# Mutating a nanobody against a winged helix-turn-helix protein

The target is a winged helix-turn-helix domain-containing protein from Actinomycetes.

Target sequence: MLPENDDDDVGPHPDIRPGAPTPLYEQVADLIEARVRAGELKVESRLPAERDLRDYYGVAYVTIRRAMEILRERGTVQTVHGRGTFVVRMPRSK

Starting nanobody, numbered sequentially along the chain: QVQLVESGGGLVQVGGSLRLSCVVSGSGVRIPGIGWYRQAPGKRREMVADIFNPDFISYAGSVKGRFTISRDNAKKTSYLQMNNVKPEDTGVYYCRLRLGRSYWGQGTQVTVSS

Structure prediction before any mutation:
Amino acid sequence: MLPENDDDDVGPHPDIRPGAPTPLYEQVADLIEARVRAGELKVESRLPAERDLRDYYGVAYVTIRRAMEILRERGTVQTVHGRGTFVVRMPRSK
Amino acid sequence: QVQLVESGGGLVQVGGSLRLSCVVSGSGVRIPGIGWYRQAPGKRREMVADIFNPDFISYAGSVKGRFTISRDNAKKTSYLQMNNVKPEDTGVYYCRLRLGRSYWGQGTQVTVSS
Repeated sequence: MLPENDDDDVGPHPDIRPGAPTPLYEQVADLIEARVRAGELKVESRLPAERDLRDYYGVAYVTIRRAMEILRERGTVQTVHGRGTFVVRMPRSK
Repeated sequence: QVQLVESGGGLVQVGGSLRLSCVVSGSGVRIPGIGWYRQAPGKRREMVADIFNPDFISYAGSVKGRFTISRDNAKKTSYLQMNNVKPEDTGVYYCRLRLGRSYWGQGTQVTVSS
């Protein structure tokens, strides 16, 4: 029953649900917005680099890029070339 | 190459405090974030807290307000300060680093006694 300290966890971050009907990129976007709503990621702060988000969530890089696109479309973040992606607005409550 | 070592576990009385440490080793290793997990006998391993760069911090509801996660980037170390501990906090505590795959520490036992 107890897992070993080896490769028993090759899946994504526990908050990611690969079998759910919601696409992974939308799940990532929603999780980032949840952190903003909870005050764990402040408005005007910079998001982690996309490669770090990929490694953290354990999803494909294209999934992270699409999640960023969704966040930009929602107006939650803005990407500044050479500077990164910033939270620019508090997302709506769900 | 990449190795995580937890320390600071032990016996603690209900209502007491304990501080866990997780040291990450490996030349040039990126540490985007550290997660702390715990596993009680017969239960699934559960996330307790995580701290990400630039200091994304989340807590499981059961520990919010009692545990504090922090990190010292110069020492490549994450800390989990456990205050006001309860019997349900008993278990093996693991730290986790994700870099395309997961790296886990060996675990450190925390036992809360009445």

All structures and mutation effects here come from computational prediction, not from measurement.

## 1. Ile57 to Thr

What happens when the nanobody's Ile57, in CDR2, becomes Thr? The mutation is predicted to be neutral. Ile only grazes target Arg35 and Glu40, while the smaller, polar Thr mutant makes a backbone hydrogen bond with that arginine. A new hydrogen bond need not pay off, perhaps because it replaces bonds to water. The starting design remains the baseline, the best design so far.

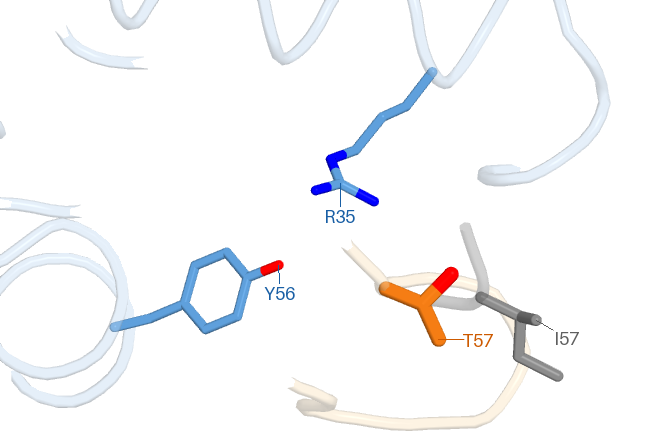
Ile57 to Thr near target Arg35 and Tyr56, with the old side chain in gray, the new one in orange and target residues in blue. These views use one predicted model apiece and draw its polar contacts as dashes; the text goes by what most predictions agree on, which may be fewer bonds.

## 2. Pro54 to Arg

How does the nanobody respond to Pro54 to Arg, also in CDR2? Predicted affinity stays about the same. Neither residue has a lasting contact with the target, which probably explains why such different side chains are interchangeable. Elsewhere, the nanobody's Pro32 gains packing against target Asp55, to no evident benefit. The baseline is unchanged.

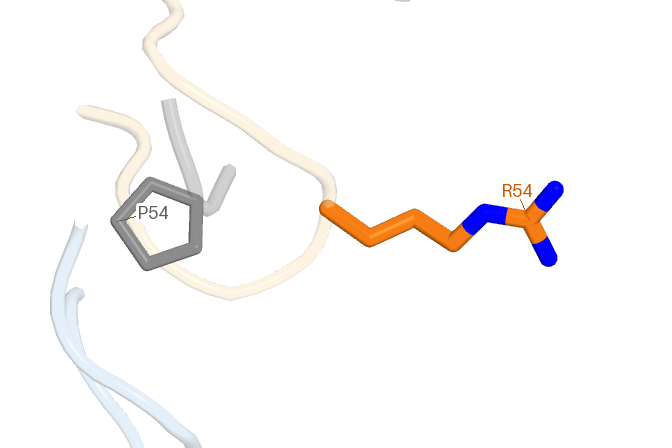
Pro54 to Arg, with the old binder laid onto the new pose and no target residue close enough to be drawn.

## 3. Arg98 to Leu

What follows from changing Arg98 to Leu in CDR3? The swap is predicted to be tolerated, but is not carried forward. Arg hydrogen-bonds to the backbone of target Gly11 and Tyr56 and packs against target Asp55 and Tyr56. Leu merely brushes that tyrosine, and the nanobody's Arg30 also loses its packing on target Arg51 and its salt bridge to target Asp55. These contacts apparently contribute less than their appearance suggests.

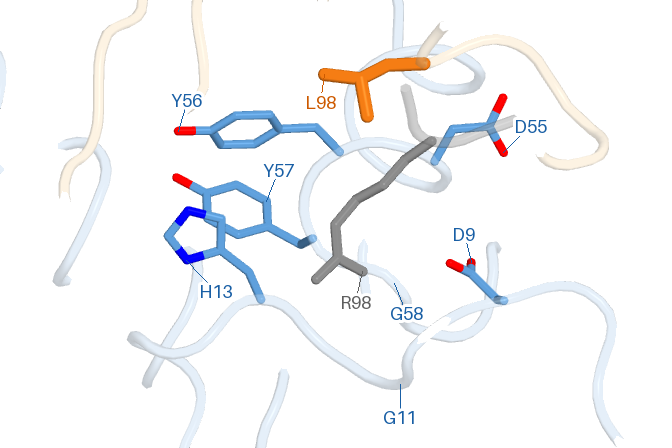
Arg98 to Leu, shown with target residues including Gly11, His13, Asp55 and Tyr56.

## 4. Ser102 to His

Does Ser102 to His, further along CDR3, make a difference? The predicted effect is neutral. Ser has no persistent partner, and the larger His ring only skims Asp7, Gly11 and Pro12 near the target's N-terminus. The nanobody's Arg98 adds a hydrogen bond to the backbone of target Asp55. These small additions seem to count for little, and the baseline keeps Ser.

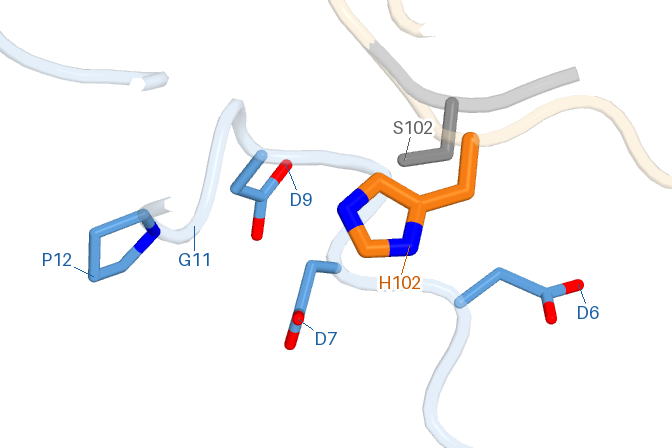
Ser102 to His beside target Asp6, Asp7, Asp9, Gly11 and Pro12.

## 5. Phe52 to Leu

What does Phe52 to Leu do in CDR2? This mutant is a better predicted binder and becomes the baseline. Phe packs against target Pro48, Asp52 and Tyr56. Leu keeps the proline and tyrosine contacts and gives up the aspartate. A plausible reading is that a compact hydrophobic side chain fits the nonpolar surfaces of those two rings without crowding a charged group that prefers to stay solvated.

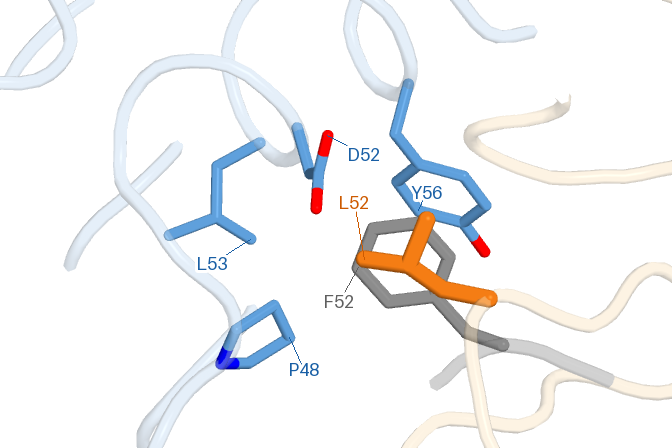
Phe52 to Leu among target Pro48, Asp52, Leu53 and Tyr56.

## 6. Arg98 to Ser

With Leu52 in place, what is the effect of Arg98 to Ser? Predicted affinity hardly moves. In this baseline the CDR3 arginine hydrogen-bonds to the backbone of target Tyr56, whereas the short Ser makes only a glancing contact with target Asp55. Since Leu was also tolerated, neither length nor positive charge appears essential here. Arg98 stays.

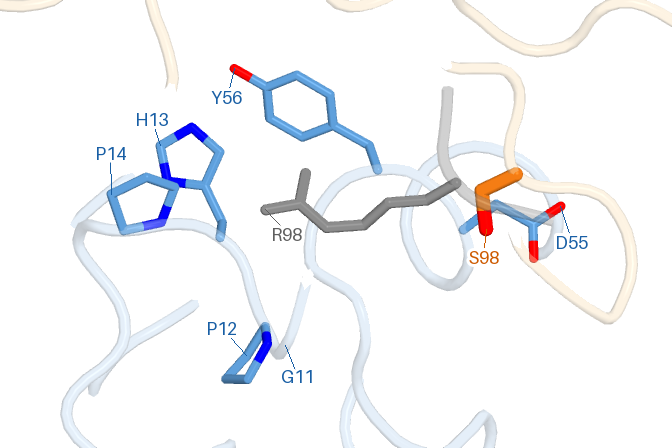
Arg98 to Ser, shown with target Gly11 to Pro14, Asp55 and Tyr56.

## 7. Leu52 to Arg

How does the design fare with Leu52 to Arg? The mutation is predicted to be severely damaging, and the baseline keeps Leu. The packing of Leu against target Pro48 and Tyr56 gives way to a complex that cannot be modelled with confidence, so no new contacts can be described. A long, charged side chain is probably hard to bury on this nonpolar patch, even with target Asp52 nearby.

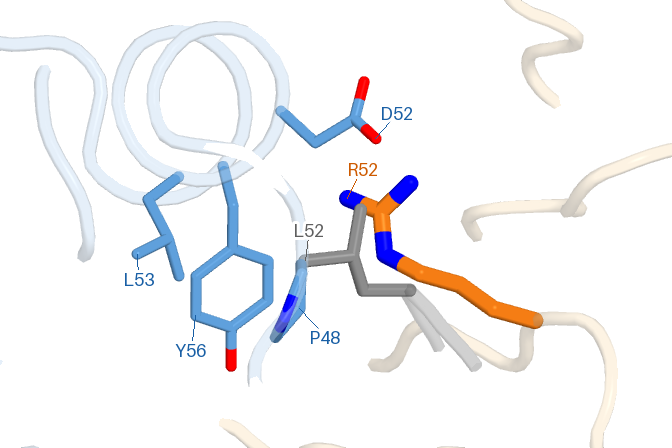
Leu52 to Arg, shown with target Pro48, Asp52, Leu53 and Tyr56.

## 8. Ser102 to Tyr

What comes of Ser102 to Tyr in CDR3? It is predicted to be tolerated, without displacing the baseline. Ser now lies in light contact with target Asp7 and Asp8. Tyr packs against target Val10, and the nanobody's framework Tyr94 picks up target Pro3. As with His, reaching toward the target's N-terminal stretch earns nothing clear, possibly because that segment is flexible.

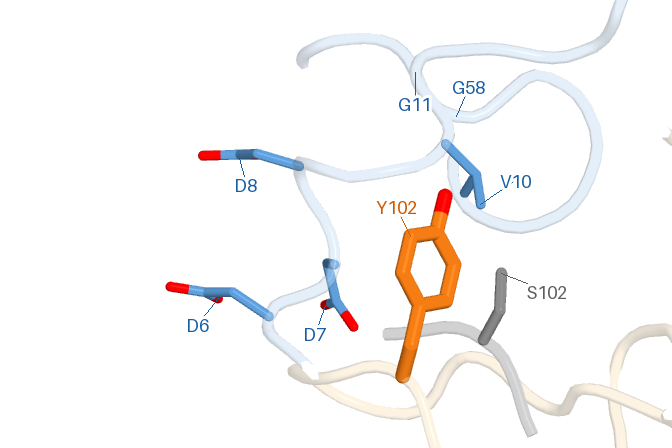
Ser102 to Tyr near target Asp6, Asp7, Asp8 and Val10.

## 9. Arg30 to Lys

What happens in CDR1 when Arg30 becomes Lys? The mutant is about as good a predicted binder as the baseline, which keeps Arg. The arginine forms salt bridges with target Asp52 and Asp55 and packs against target Arg51, but it also sits near the positive charges of target Arg51 and Arg54. Lys holds no stable contact. Attraction and repulsion may roughly cancel on this helix of mixed charge.

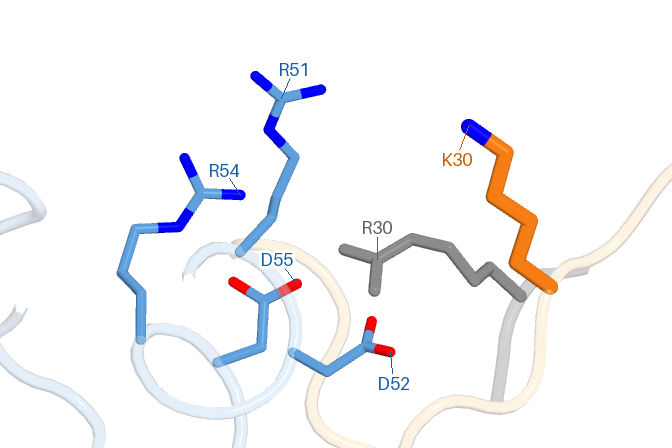
Arg30 to Lys beside target Arg51, Asp52, Arg54 and Asp55.

## 10. Arg30 to Thr

And what of Arg30 to Thr, which removes the charge? This mutation is also predicted to be neutral and is not adopted. Thr makes no lasting contact, so the salt bridges to target Asp52 and Asp55 vanish along with the unfavorable approach to target Arg51 and Arg54. Together, the Lys and Thr mutants suggest that the nanobody gains little net benefit from Arg30.

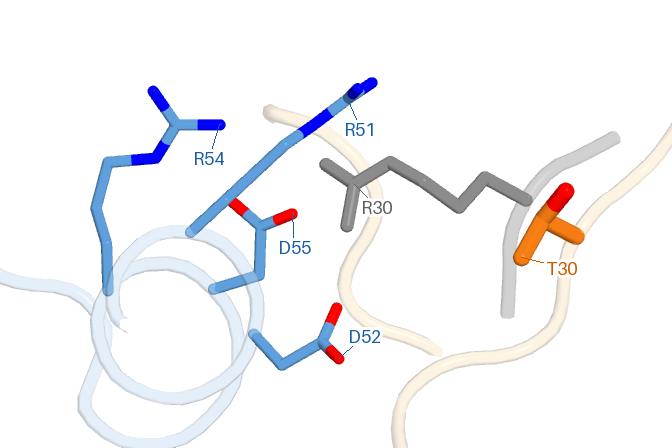
Arg30 to Thr, shown with target Arg51, Asp52, Arg54 and Asp55.

## 11. Pro32 to Tyr

What is the result of Pro32 to Tyr in CDR1? Predicted affinity decreases, so Pro is retained. The proline rests against target Asp52 and Asp55, while Tyr keeps only the first of these. The nanobody's Arg98 gains a hydrogen bond to the backbone of target Asp55, which does not make up the difference. The small, rigid proline may fit this helix surface better, or may help hold CDR1 in shape.

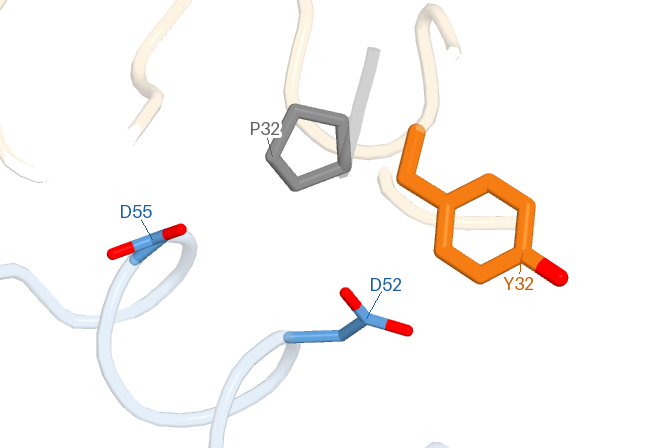
Pro32 to Tyr next to target Asp52 and Asp55.

## 12. Phe56 to Trp

What does Phe56 to Trp change in CDR2? The mutation is predicted to be advantageous, and this mutant becomes the baseline. Phe already sits in a largely hydrophobic pocket formed by target Arg35, Leu41, Pro48, Leu53, Tyr56 and Tyr57. Trp keeps all of these and also reaches target Ile32, so its larger ring probably fills the pocket more completely.

The pose shifts as well. The nanobody's Asn53 now hydrogen-bonds to the backbone of target Arg46, its Asp55 packs against target Ser45, and its Arg98 packs against target Tyr56. Its Met47 leaves target Pro14. Some of the gain may come from this repositioning.

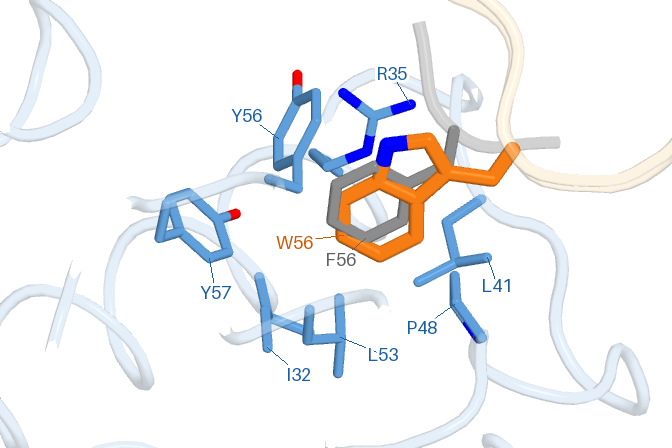
Phe56 to Trp among target Ile32, Arg35, Leu41, Pro48, Leu53, Tyr56 and Tyr57.

## 13. Pro32 to Lys

How does Pro32 to Lys play out on the Trp56 baseline? The result is a poorer predicted binder, and Pro stays. Lys packs against target Asp52 and forms a salt bridge with it, but loses the proline's contact with target Asp55.

The pose moves, and the nanobody's Asn53 and Asp55 lose their contacts with target Arg46 and Ser45. In exchange, its Met47 meets target Pro14, its Leu52 meets target Asp52, and its Ser58 hydrogen-bonds to target Tyr56. Taken with the Tyr mutant, this suggests that compactness or rigidity matters more here than a matching charge.

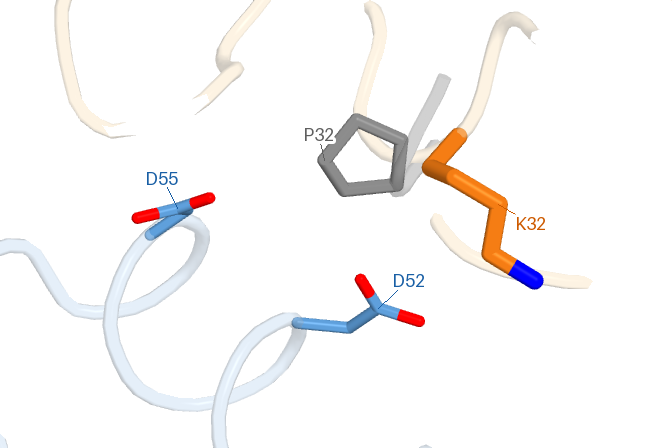
Pro32 to Lys beside target Asp52 and Asp55.

## 14. Leu52 to Asn

What happens when Leu52 becomes Asn, a polar residue of similar size? Predicted affinity falls sharply, and the baseline stands. Asn still packs against target Pro48 and adds a hydrogen bond to target Asp52, but it loses target Tyr56.

The nanobody also shifts. Its framework residues Tyr37, Gln39 and Arg44 engage target Asp9 and Val10, while its Arg30 leaves target Arg51 and Asp52. With Phe workable, Leu better, and both Arg and Asn far poorer in the predictions, this position seems to need hydrophobic packing.

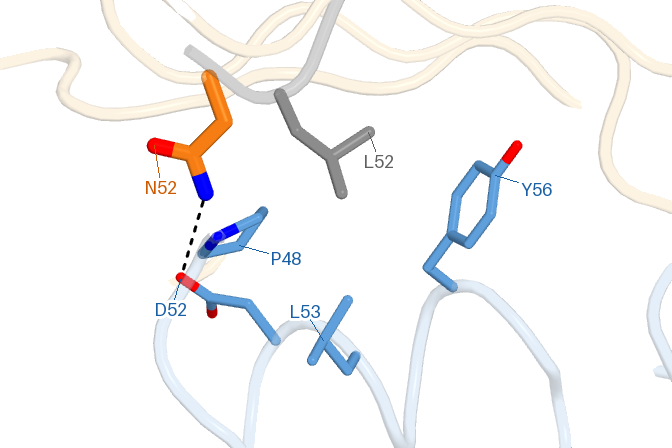
Leu52 to Asn, shown with target Pro48, Asp52, Leu53 and Tyr56.

## 15. Arg101 to Asp

What does the charge reversal Arg101 to Asp do in CDR3? It is predicted to be deleterious and is discarded. Arg lightly touches target Asp9, whereas Asp has no regular partner and may be repelled by the target's acidic N-terminal stretch.

The effects spread further. The nanobody's Pro32, Asn53 and Asp55 lose contacts with target Asp52, Arg46 and Ser45 respectively, while its Met47 regains target Pro14. The cost may therefore not be purely local.

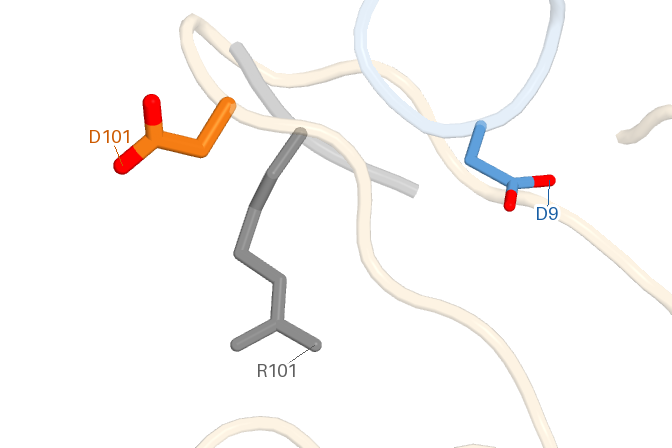
Arg101 to Asp near target Asp9.

## 16. Arg96 to Glu

What does the charge reversal Arg96 to Glu do at the base of CDR3? Predicted affinity increases, making this mutant the new baseline. Arg only grazes target Asp8 and Asp9, and Glu has no settled contact, so the local contacts do not explain the gain.

Elsewhere, the nanobody's Asp50 gains a salt bridge to target Arg35, its Arg98 hydrogen-bonds to the backbone of target Tyr56, and its Leu99 packs against target Asp55. The benefit may be indirect, through how the loops settle. Charge alone is a poor guide, since a similar reversal at position 101 has the opposite predicted effect.

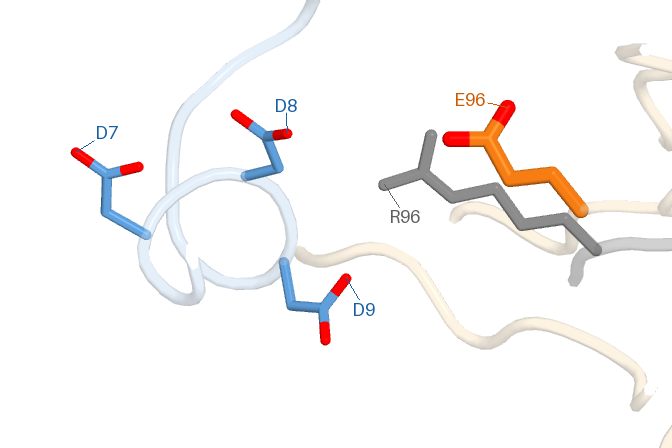
Arg96 to Glu near target Asp7, Asp8 and Asp9.

## 17. Trp56 to Val

What is the effect of Trp56 to Val in CDR2? The mutation is predicted to be strongly deleterious, so Trp is kept. Val still packs against target Leu41 and Pro48 but no longer reaches target Ile32, Arg35, Leu53, Tyr56 or Tyr57. The nanobody's Pro32, Asn53 and Asp55 also lose contacts with target Asp55, Arg46 and Ser45 respectively. Hydrophobicity alone appears insufficient, as the predicted order of Trp, then Phe, then Val follows side-chain size.

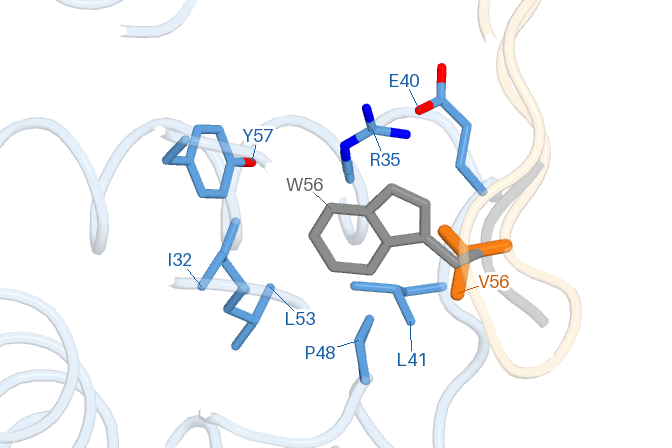
Trp56 to Val among target Ile32, Arg35, Glu40, Leu41, Pro48, Leu53 and Tyr57.

## The final design

The best design overall carries Phe52 to Leu, Phe56 to Trp and Arg96 to Glu. It is a far better predicted binder than the starting nanobody, although its interface is modelled with only moderate confidence.

Final sequence: QVQLVESGGGLVQVGGSLRLSCVVSGSGVRIPGIGWYRQAPGKRREMVADILNPDWISYAGSVKGRFTISRDNAKKTSYLQMNNVKPEDTGVYYCELRLGRSYWGQGTQVTVSS

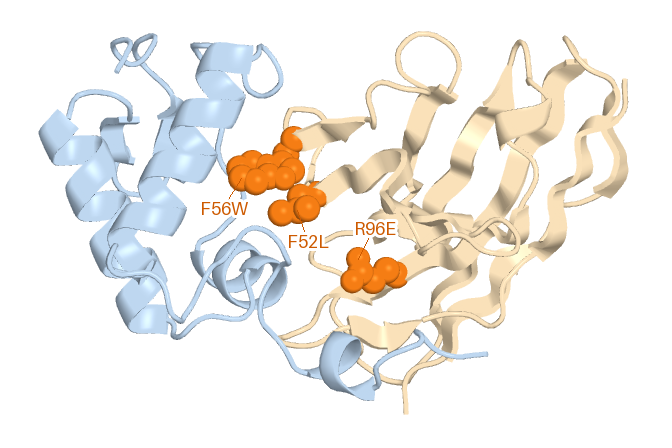
The whole final complex, with the target in pale blue, the nanobody in pale orange and the side chains that differ from the start as orange spheres.

## What this target wants from a binder

Above all, the predictions favor hydrophobic packing from CDR2. Nanobody position 56 does best with a large aromatic side chain, Trp, in the pocket lined by target Ile32, Arg35, Leu41, Pro48, Leu53, Tyr56 and Tyr57. Position 52 does best with a compact hydrophobic one, Leu, against target Pro48 and Tyr56.

Around this core, the predictions favor Pro at nanobody position 32 against target Asp52 and Asp55, Arg over Asp at position 101 near target Asp9, and Glu over Arg at position 96. The nanobody's Asp50 and Ser58 make polar contacts with target Arg35, and its Gly100 pairs with the backbone of target Asp55, but their importance is untested. Nanobody positions 30, 54, 57, 98 and 102 accept the substitutions tried with little predicted change.

The choices to avoid, according to the predictions, are a small side chain at position 56, a polar or charged one at 52, a bulky or long one at 32, and an acidic one at 101. An added hydrogen bond or salt bridge is not expected to compensate for lost packing at this interface.